Swapping residues in a minibinder for a nucleotidyl transferase domain protein

The target is a polymerase nucleotidyl transferase domain-containing protein from Alphaproteobacteria.

Target sequence: MTKLDPSALHILPRHLKMVKELLQRHLPDAEVWAYGSRVTGKGHEASDLDLVVRNPENLRVEIPGVAALKEAFAESDLPIQVDVVEWARIPESFHHNIEKKYVVVQDVDGRDLLAS

Starting binder sequence: PEELFLRMREYGPRAREAAREIGRRFGLSDQDIEIAELLLKRLGDRKMSFSEAAAVWPELSPALRRALERFFN

The predicted pose of the binder on its target:
């Protein structure tokens, strides 16, 4: 497993801020990872942003609100397509593939307890 | 077989479109459509090897496996 530094995610800071705001609004209790071409690959400005949503209390349990989140991304001013999958809904072998390289975009442990 | 994964990889740039078409044609669940898109995308961007795809294959639903075989063969 390789958890990469947040700087490895190739995305404009303005777009990342919009993504984080929607994630916090719709899924405040989820851990969210970015993976795919924007993470240490040769992603480009038109590449999809690939996100996986994880329930930190139980990785086999879905988090409510993902459908509303997907709609919020589609309705936003983001000029990139955001693909969202749920960790609990995909086969275990996909977990191993995603774990090879990822960036944490939203982490509920310690973040809500720490002052910025 | 490897030939199936080669054909699937060719659809990687249009993974979402292909997965939705397969789902419509073969009556797949929303979950199976999402899994199909993920598989096509990871194969197409070369982030999943054919041996990794072979490891995923038995974990797919029977309906999804049949749909992929029919669409790409």
């Amino acid at each position: 497993m390789t958890k990469l530094d947040p700087s490895a995610l190739h995305i404009l800071p303005r777009h990342l801020k919009m993504v984080k705001e929607l994630l916090q609004r719709h899924l405040p209790d989820a851990e969210v990872w970015a993976y795919g071409s924007r993470v240490t690959g040769k992603g480009h400005e038109a590449s999809d942003l690939d996100l996986v949503v994880r329930n930190p209390e139980n990785l086999r349990v879905e988090i409510p609100g993902v459908a509303a989140l997907k709609e919020a991304f589609a309705e936003s001013d983001l000029p990139i397509q955001v693909d969202v999958v749920e960790w609990a809904r995909i086969p275990e072998s996909f977990h191993h593939n995603i774990e090879k390289k990822y960036v944490v975009v939203q982490d509920v442990d310690g973040r809500d307890l720490l002052a910025s | 077989p490897e030939e199936l994964f080669l054909r699937m990889r060719e659809y990687g740039p249009r993974a979402r479109e292909a997965a939705r078409e397969i789902g419509r044609r073969f009556g797949l669940s929303d979950q199976d459509i999402e899994i199909a898109e993920l598989l096509l995308k990871r194969l197409g961007d070369r982030k999943m090897s054919f041996s990794e795809a072979a490891a995923v294959w038995p974990e797919l639903s029977p309906a999804l496996r049949r749909a992929l075989e029919r669409f790409f063969n």

However plausible they seem, all structures and binding effects here are computed, not measured.

Trial 1. Q: Is swapping the binder's E to M at position 34 and K to P at position 41 expected to increase affinity? A: No; a decrease is expected, so the starting design remains the parent. In its helix 3, E34 forms salt bridges with target K70 and R89, and K41 with target D48, D50 and D83. The variant cannot be placed reliably on the target. Both charges are gone and proline tends to break helices, so either swap could be responsible.

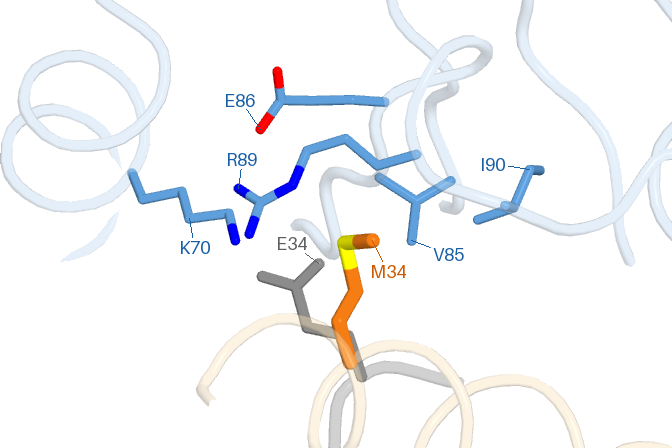
E to M at position 34, with the old side chain gray, the new one orange and target residues, including K70 and R89, blue. Here and below, any dashes link polar atoms that lie close in one sampled model; the text follows the consensus of the predictions, so the two can differ.

Trial 2. Q: Would V to A at position 56, with L to F at position 60, be a step backward? A: No, a predicted step forward, and this becomes the parent. In helix 4, V56 rests against target S93 and F94, whereas alanine only grazes S93. Loop residue L60 has no lasting contact, but phenylalanine reaches target P91 and F94. Packing a ring against these two rings plausibly outweighs the loss at 56.

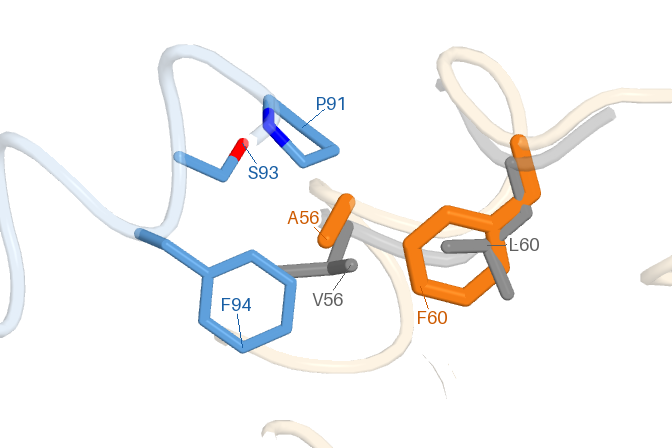
V to A at position 56 and L to F at position 60, beside target P91, S93 and F94.

Trial 3. Q: In which direction does R to N at position 42 shift affinity? A: Downward; affinity is predicted to drop, and the parent stays. From helix 3, R42 lies against target Y35 and hydrogen-bonds to target N97. Asparagine, probably too short for that job, just brushes target F94. Binder K47 picks up contacts with target G36 and D50, while binder R16 loses its salt bridge to target D83.

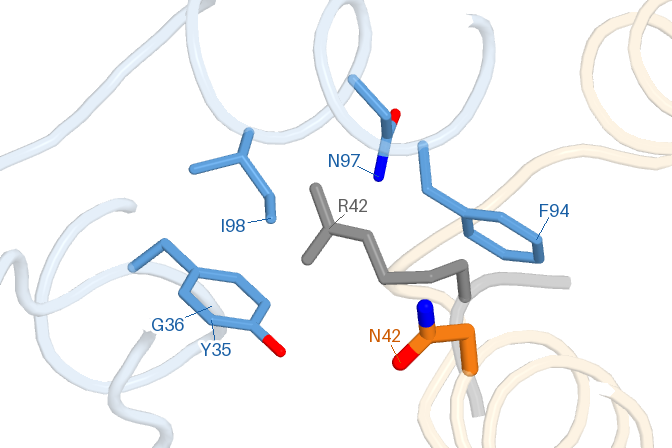
R to N at position 42, with target Y35, F94 and N97.

Trial 4. Q: What's the likely effect of R to M at position 42 plus K to D at position 47? A: A gain in predicted binding, and both swaps carry forward. M42 trades arginine's contacts for packing against target F94 and N97. In the loop, K47 touches target T40 and bonds through its backbone to target N97; aspartate instead forms a salt bridge with the target's K42. Binder I35 also gains contact with target F94. The new charge pair may help, but neither swap is tested alone.

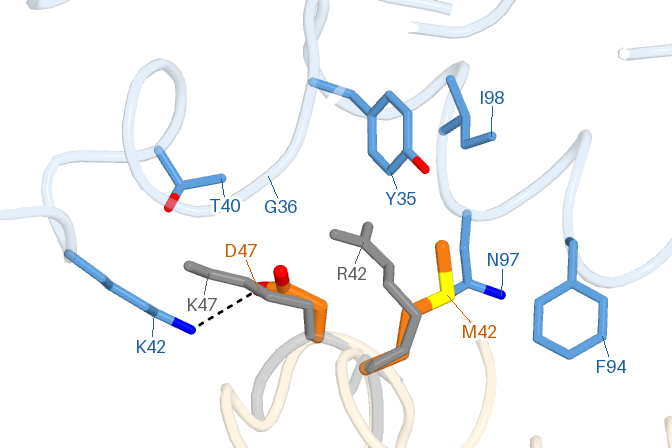
K to D at position 47 and R to M at position 42, among target T40, K42, F94 and N97.

Trial 5. Q: Will the target be bound less tightly after L to R at position 38 and M to E at position 42? A: Yes, far less tightly, by prediction, and the parent is kept. Its L38 nestles among target Y35, I90 and F94, with M42 against target F94 and N97 one helical turn later. No dependable bound arrangement emerges for the variant. Pushing two charges toward a largely hydrophobic patch is a plausible cause.

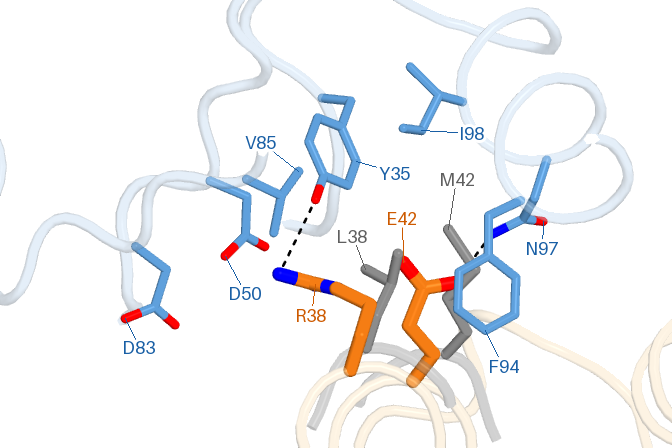
L to R at position 38 and M to E at position 42, near target Y35, F94 and N97.

Trial 6. Q: Is D to M at position 30, with M to E at position 42, expected to increase affinity? A: No; a decrease is expected, and neither swap stays. In helix 3, D30 only skims target R89, and methionine finds no regular partner. E42 still meets target F94 and hydrogen-bonds to target N97, but binder I35 loses its contact with that F94. A carboxylate beside the aromatic ring may cost more than the hydrogen bond returns.

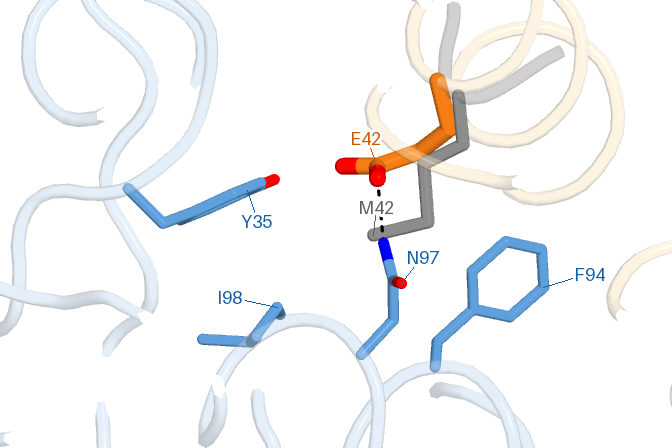
M to E at position 42, with target Y35, F94, N97 and I98.

Trial 7. Q: Would E to Q at position 37 be a step backward for this binder? A: No, it is modelled as a step forward and gives the new parent. E37, in helix 3, holds a negative charge close to target D83. Glutamine is similar in size but neutral, and hydrogen-bonds to that aspartate. Binder R16 also gains a salt bridge to target D48. This lone swap probably works by turning repulsion into attraction.

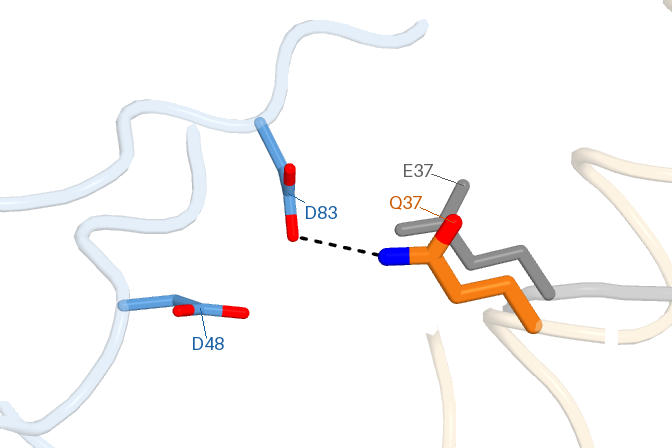
E to Q at position 37, beside target D48 and D83.

Trial 8. Q: Which way does affinity move with R to S at position 16 and L to I at position 39? A: Downward; computed affinity drops, so the parent stands. R16 reaches from helix 2 to pair with target D48 and D83 and lean on target Q81, and serine keeps none of this. Either side chain at 39, in helix 3, touches target F94, so the missing positive charge is the likelier cause.

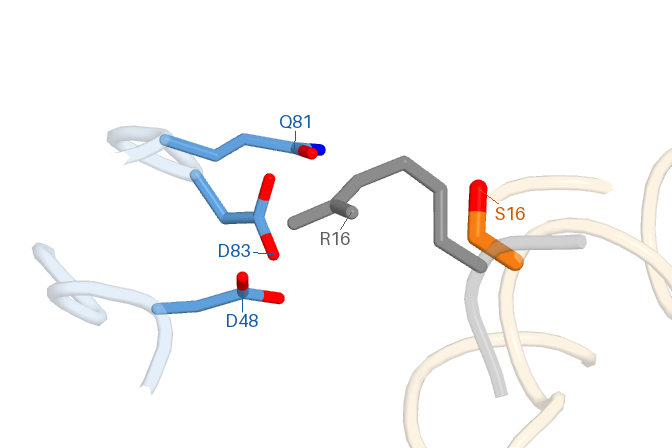
R to S at position 16, with target D48, Q81 and D83.

Trial 9. Q: What's the likely effect of Q to E at position 37 and E to K at position 59? A: A large predicted loss in binding, leaving the parent in place. E37 again sets like charge beside target D83. In helix 4, E59 rests on target P91 and hydrogen-bonds to the backbone of target E92 and S93 and to the S93 side chain. Lysine, which cannot accept such bonds, loses contact. Binder R16, E34 and F60 also let go of target D48, K70 and P91, respectively. Both swaps probably hurt.

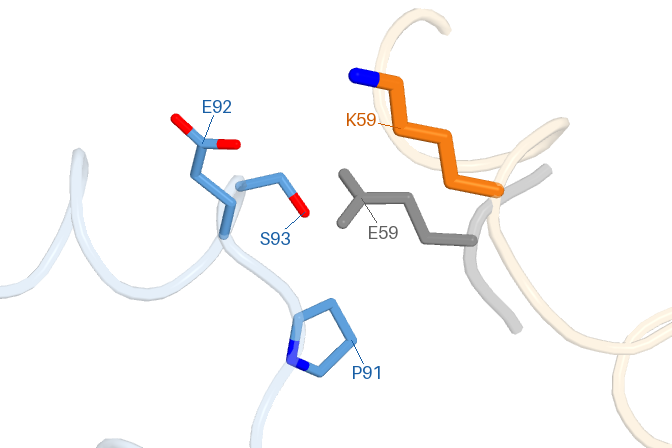
E to K at position 59, near target P91, E92 and S93.

Trial 10. Q: Will the target be bound less tightly after E to Y at position 34 and F to S at position 60? A: Yes, much less tightly in the prediction, and both swaps are dropped. Y34 exchanges a salt bridge with target K70 for packing against target V85, R89 and I90 and a bond to the target's E86 backbone. S60 abandons target P91 and F94. Binder R16 and Q37 also lose contacts, and binder D45 nears the like-charged target D50. Tyrosine's new contacts apparently cannot cover these losses.

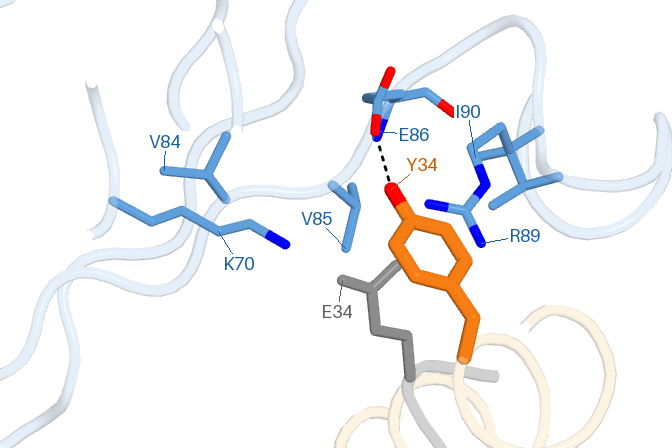
E to Y at position 34, among target K70, V85, E86, R89 and I90.

Trial 11. Q: Is M to Y at position 42, with E to Y at position 59, expected to increase affinity? A: No; a large decrease is expected, and the parent holds. Y42 keeps methionine's contacts with target F94 and N97, touching target Y35 in place of I98. Y59 holds nothing steadily, and binder M48 loses target N97. As in trial 9, suspicion falls on the missing hydrogen bonds of binder E59.

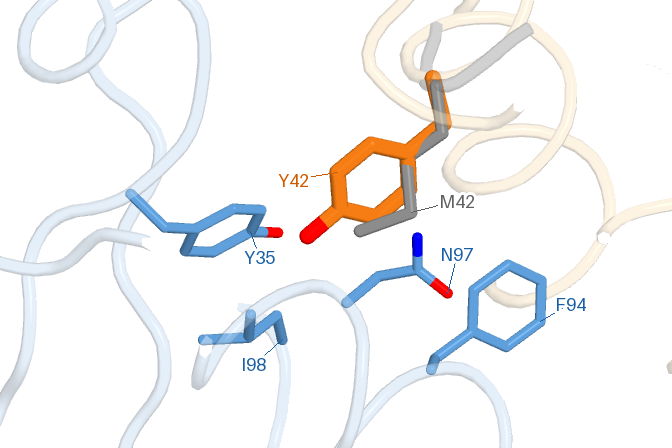
M to Y at position 42, with target Y35, F94, N97 and I98.

Trial 12. Q: Would Q to W at position 31 and A to L at position 56 be a step backward? A: Yes, predicted binding worsens sharply, so the parent stays. In helix 3, Q31 hydrogen-bonds to the backbone of target R89, while tryptophan spreads over target R89, I90 and P91. L56 reaches target P91, S93 and F94. Meanwhile binder L39, E59 and F60 lose contacts with target F94, E92 and P91, respectively. The added bulk may displace useful neighbours.

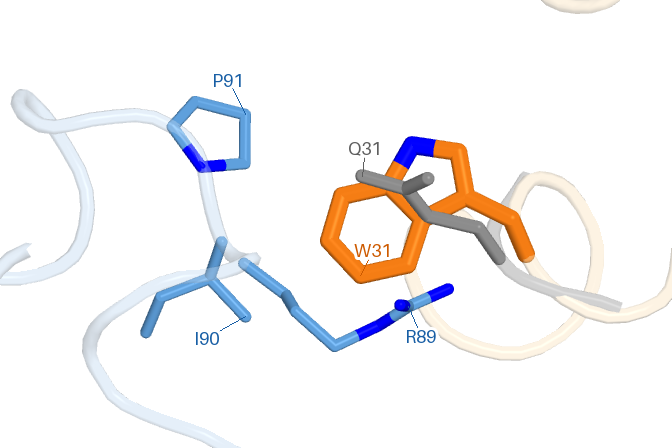
Q to W at position 31, beside target R89, I90 and P91.

Trial 13. Q: In which direction do L to V at position 38 and F to V at position 60 shift affinity? A: Steeply downward, as modelled, and neither is kept. V38 retains target F94 and finds V85 but gives up Y35 and I90. V60 loses phenylalanine's hold on target P91 and F94. Both positions remain hydrophobic, which suggests that reach and shape matter too.

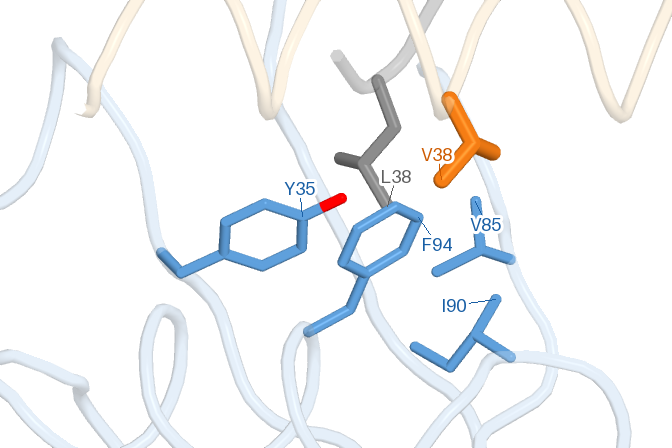
L to V at position 38, among target Y35, V85, I90 and F94.

Trial 14. Q: What's the likely effect of R to K at position 16 with E to V at position 52? A: A loss in binding is predicted, and the parent is unchanged. K16 still engages target Q81 and D83 but misses D48, perhaps because it lacks arginine's broad charged tip. In helix 4, V52 forfeits the salt bridge to target K100 and makes only glancing contacts. Binder A56 and E59 gain some packing, while binder Q37 and M42 lose target D83 and F94, respectively. Either lost salt bridge could matter.

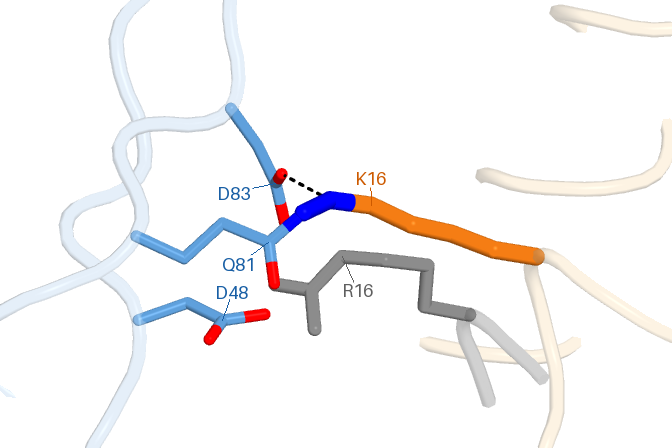
R to K at position 16, with target D48, Q81 and D83.

Trial 15. Q: Will the target be bound less tightly after E to N at position 59 and F to M at position 60? A: Yes, weaker binding is expected, so the parent remains. N59 keeps none of glutamate's contacts with target P91, E92 and S93, and M60 touches target F94 but not P91. Both swaps seem to loosen the grip around the start of this target helix.

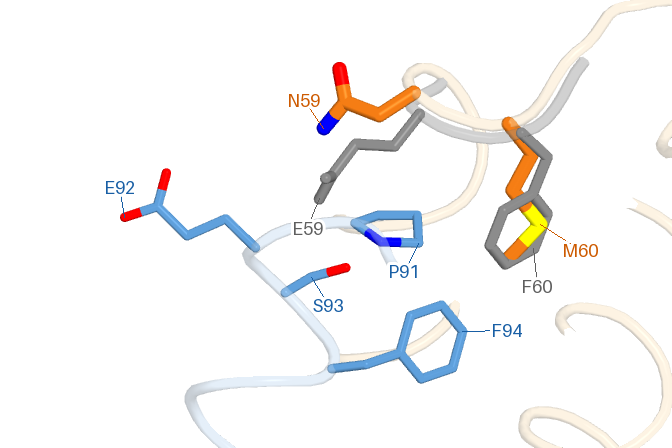
E to N at position 59 and F to M at position 60, near target P91, E92, S93 and F94.

Trial 16. Q: Is Q to K at position 31, with M to R at position 42, expected to increase affinity? A: Yes, a large increase is expected, making this the parent. K31 lies against target R89 without glutamine's bond to its backbone. R42 exchanges methionine's packing for contact with target Y35 and a hydrogen bond to target N97, while binder I35 loses target F94. Arginine may suit this partly aromatic, partly polar spot, now alongside binder D47. The contacts do not explain the size of the gain, and the swaps are not separated.

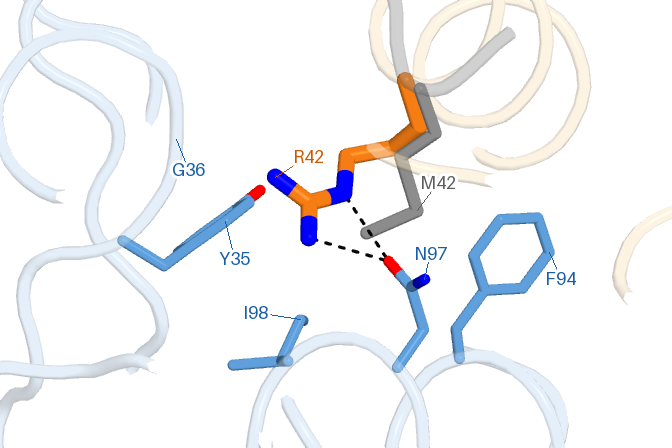
M to R at position 42, with target Y35, F94 and N97.

Trial 17. Q: Would D to E at position 45 and A to V at position 56 be a step backward? A: Yes, modelled binding worsens greatly, and the parent is retained. In helix 3, D45 hardly meets target S37 and K42; E45 engages both but brings its charge near target D50. V56 presses on target P91, S93 and F94, where alanine only grazes S93. Repulsion, crowding or both could outweigh the added contacts.

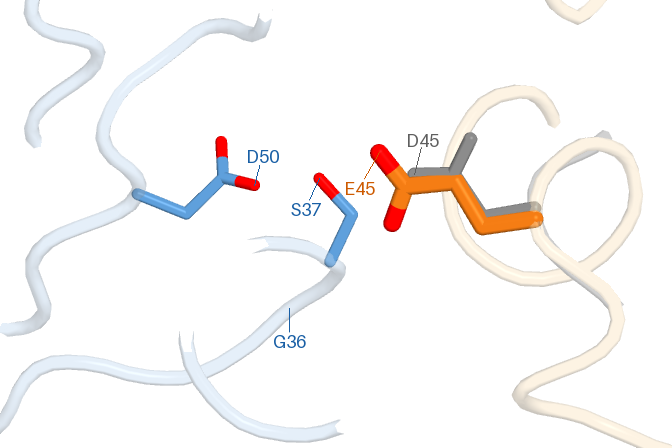
D to E at position 45, beside target G36, S37 and D50.

The best design comes from trial 16 and is predicted to bind far better than the start, with a confidently modelled interface. It carries Q to K at position 31, E to Q at position 37, K to D at position 47, V to A at position 56 and L to F at position 60, with arginine restored at 42.

Final binder sequence: PEELFLRMREYGPRAREAAREIGRRFGLSDKDIEIAQLLLKRLGDRDMSFSEAAAAWPEFSPALRRALERFFN

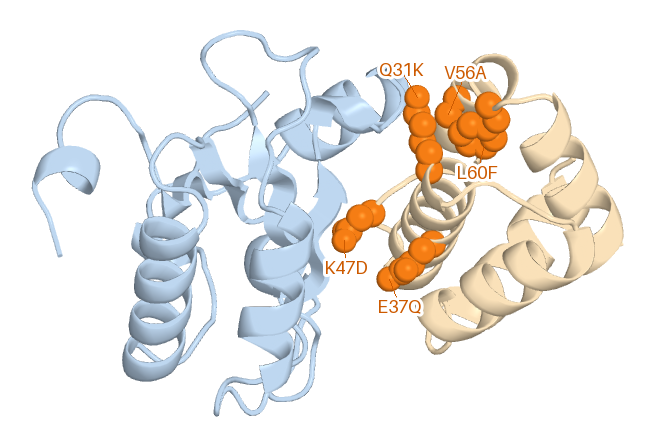
The whole final complex, with the target pale blue, the binder pale orange and side chains that differ from the start as orange spheres.

What does this target want from a binder? The predictions favor positive R16 and K41 facing the acidic cluster of target D48, D50 and D83, with neutral glutamine nearby at binder position 37. They favor acids where the target is basic: binder E34 for target K70 and R89, binder D47 for target K42, and binder E52 for target K100. The target's hydrophobic patch of Y35, I90, P91 and F94 is covered by binder I35, L38, L39, M48 and aromatic F60. At its edges, binder R42 hydrogen-bonds to target N97, and binder E59 to target E92 and S93.

The predictions disfavor an acid at binder position 37 and asparagine at 42. Less certainly, since these swaps come in pairs, they argue against a longer acid at 45, an acid at 42, proline at 41, shrinking 38 or 60, replacing R16 or E59, and enlarging A56. Extra contacts tend not to improve predicted binding when they bring like charges together or cost the binder contacts it already has.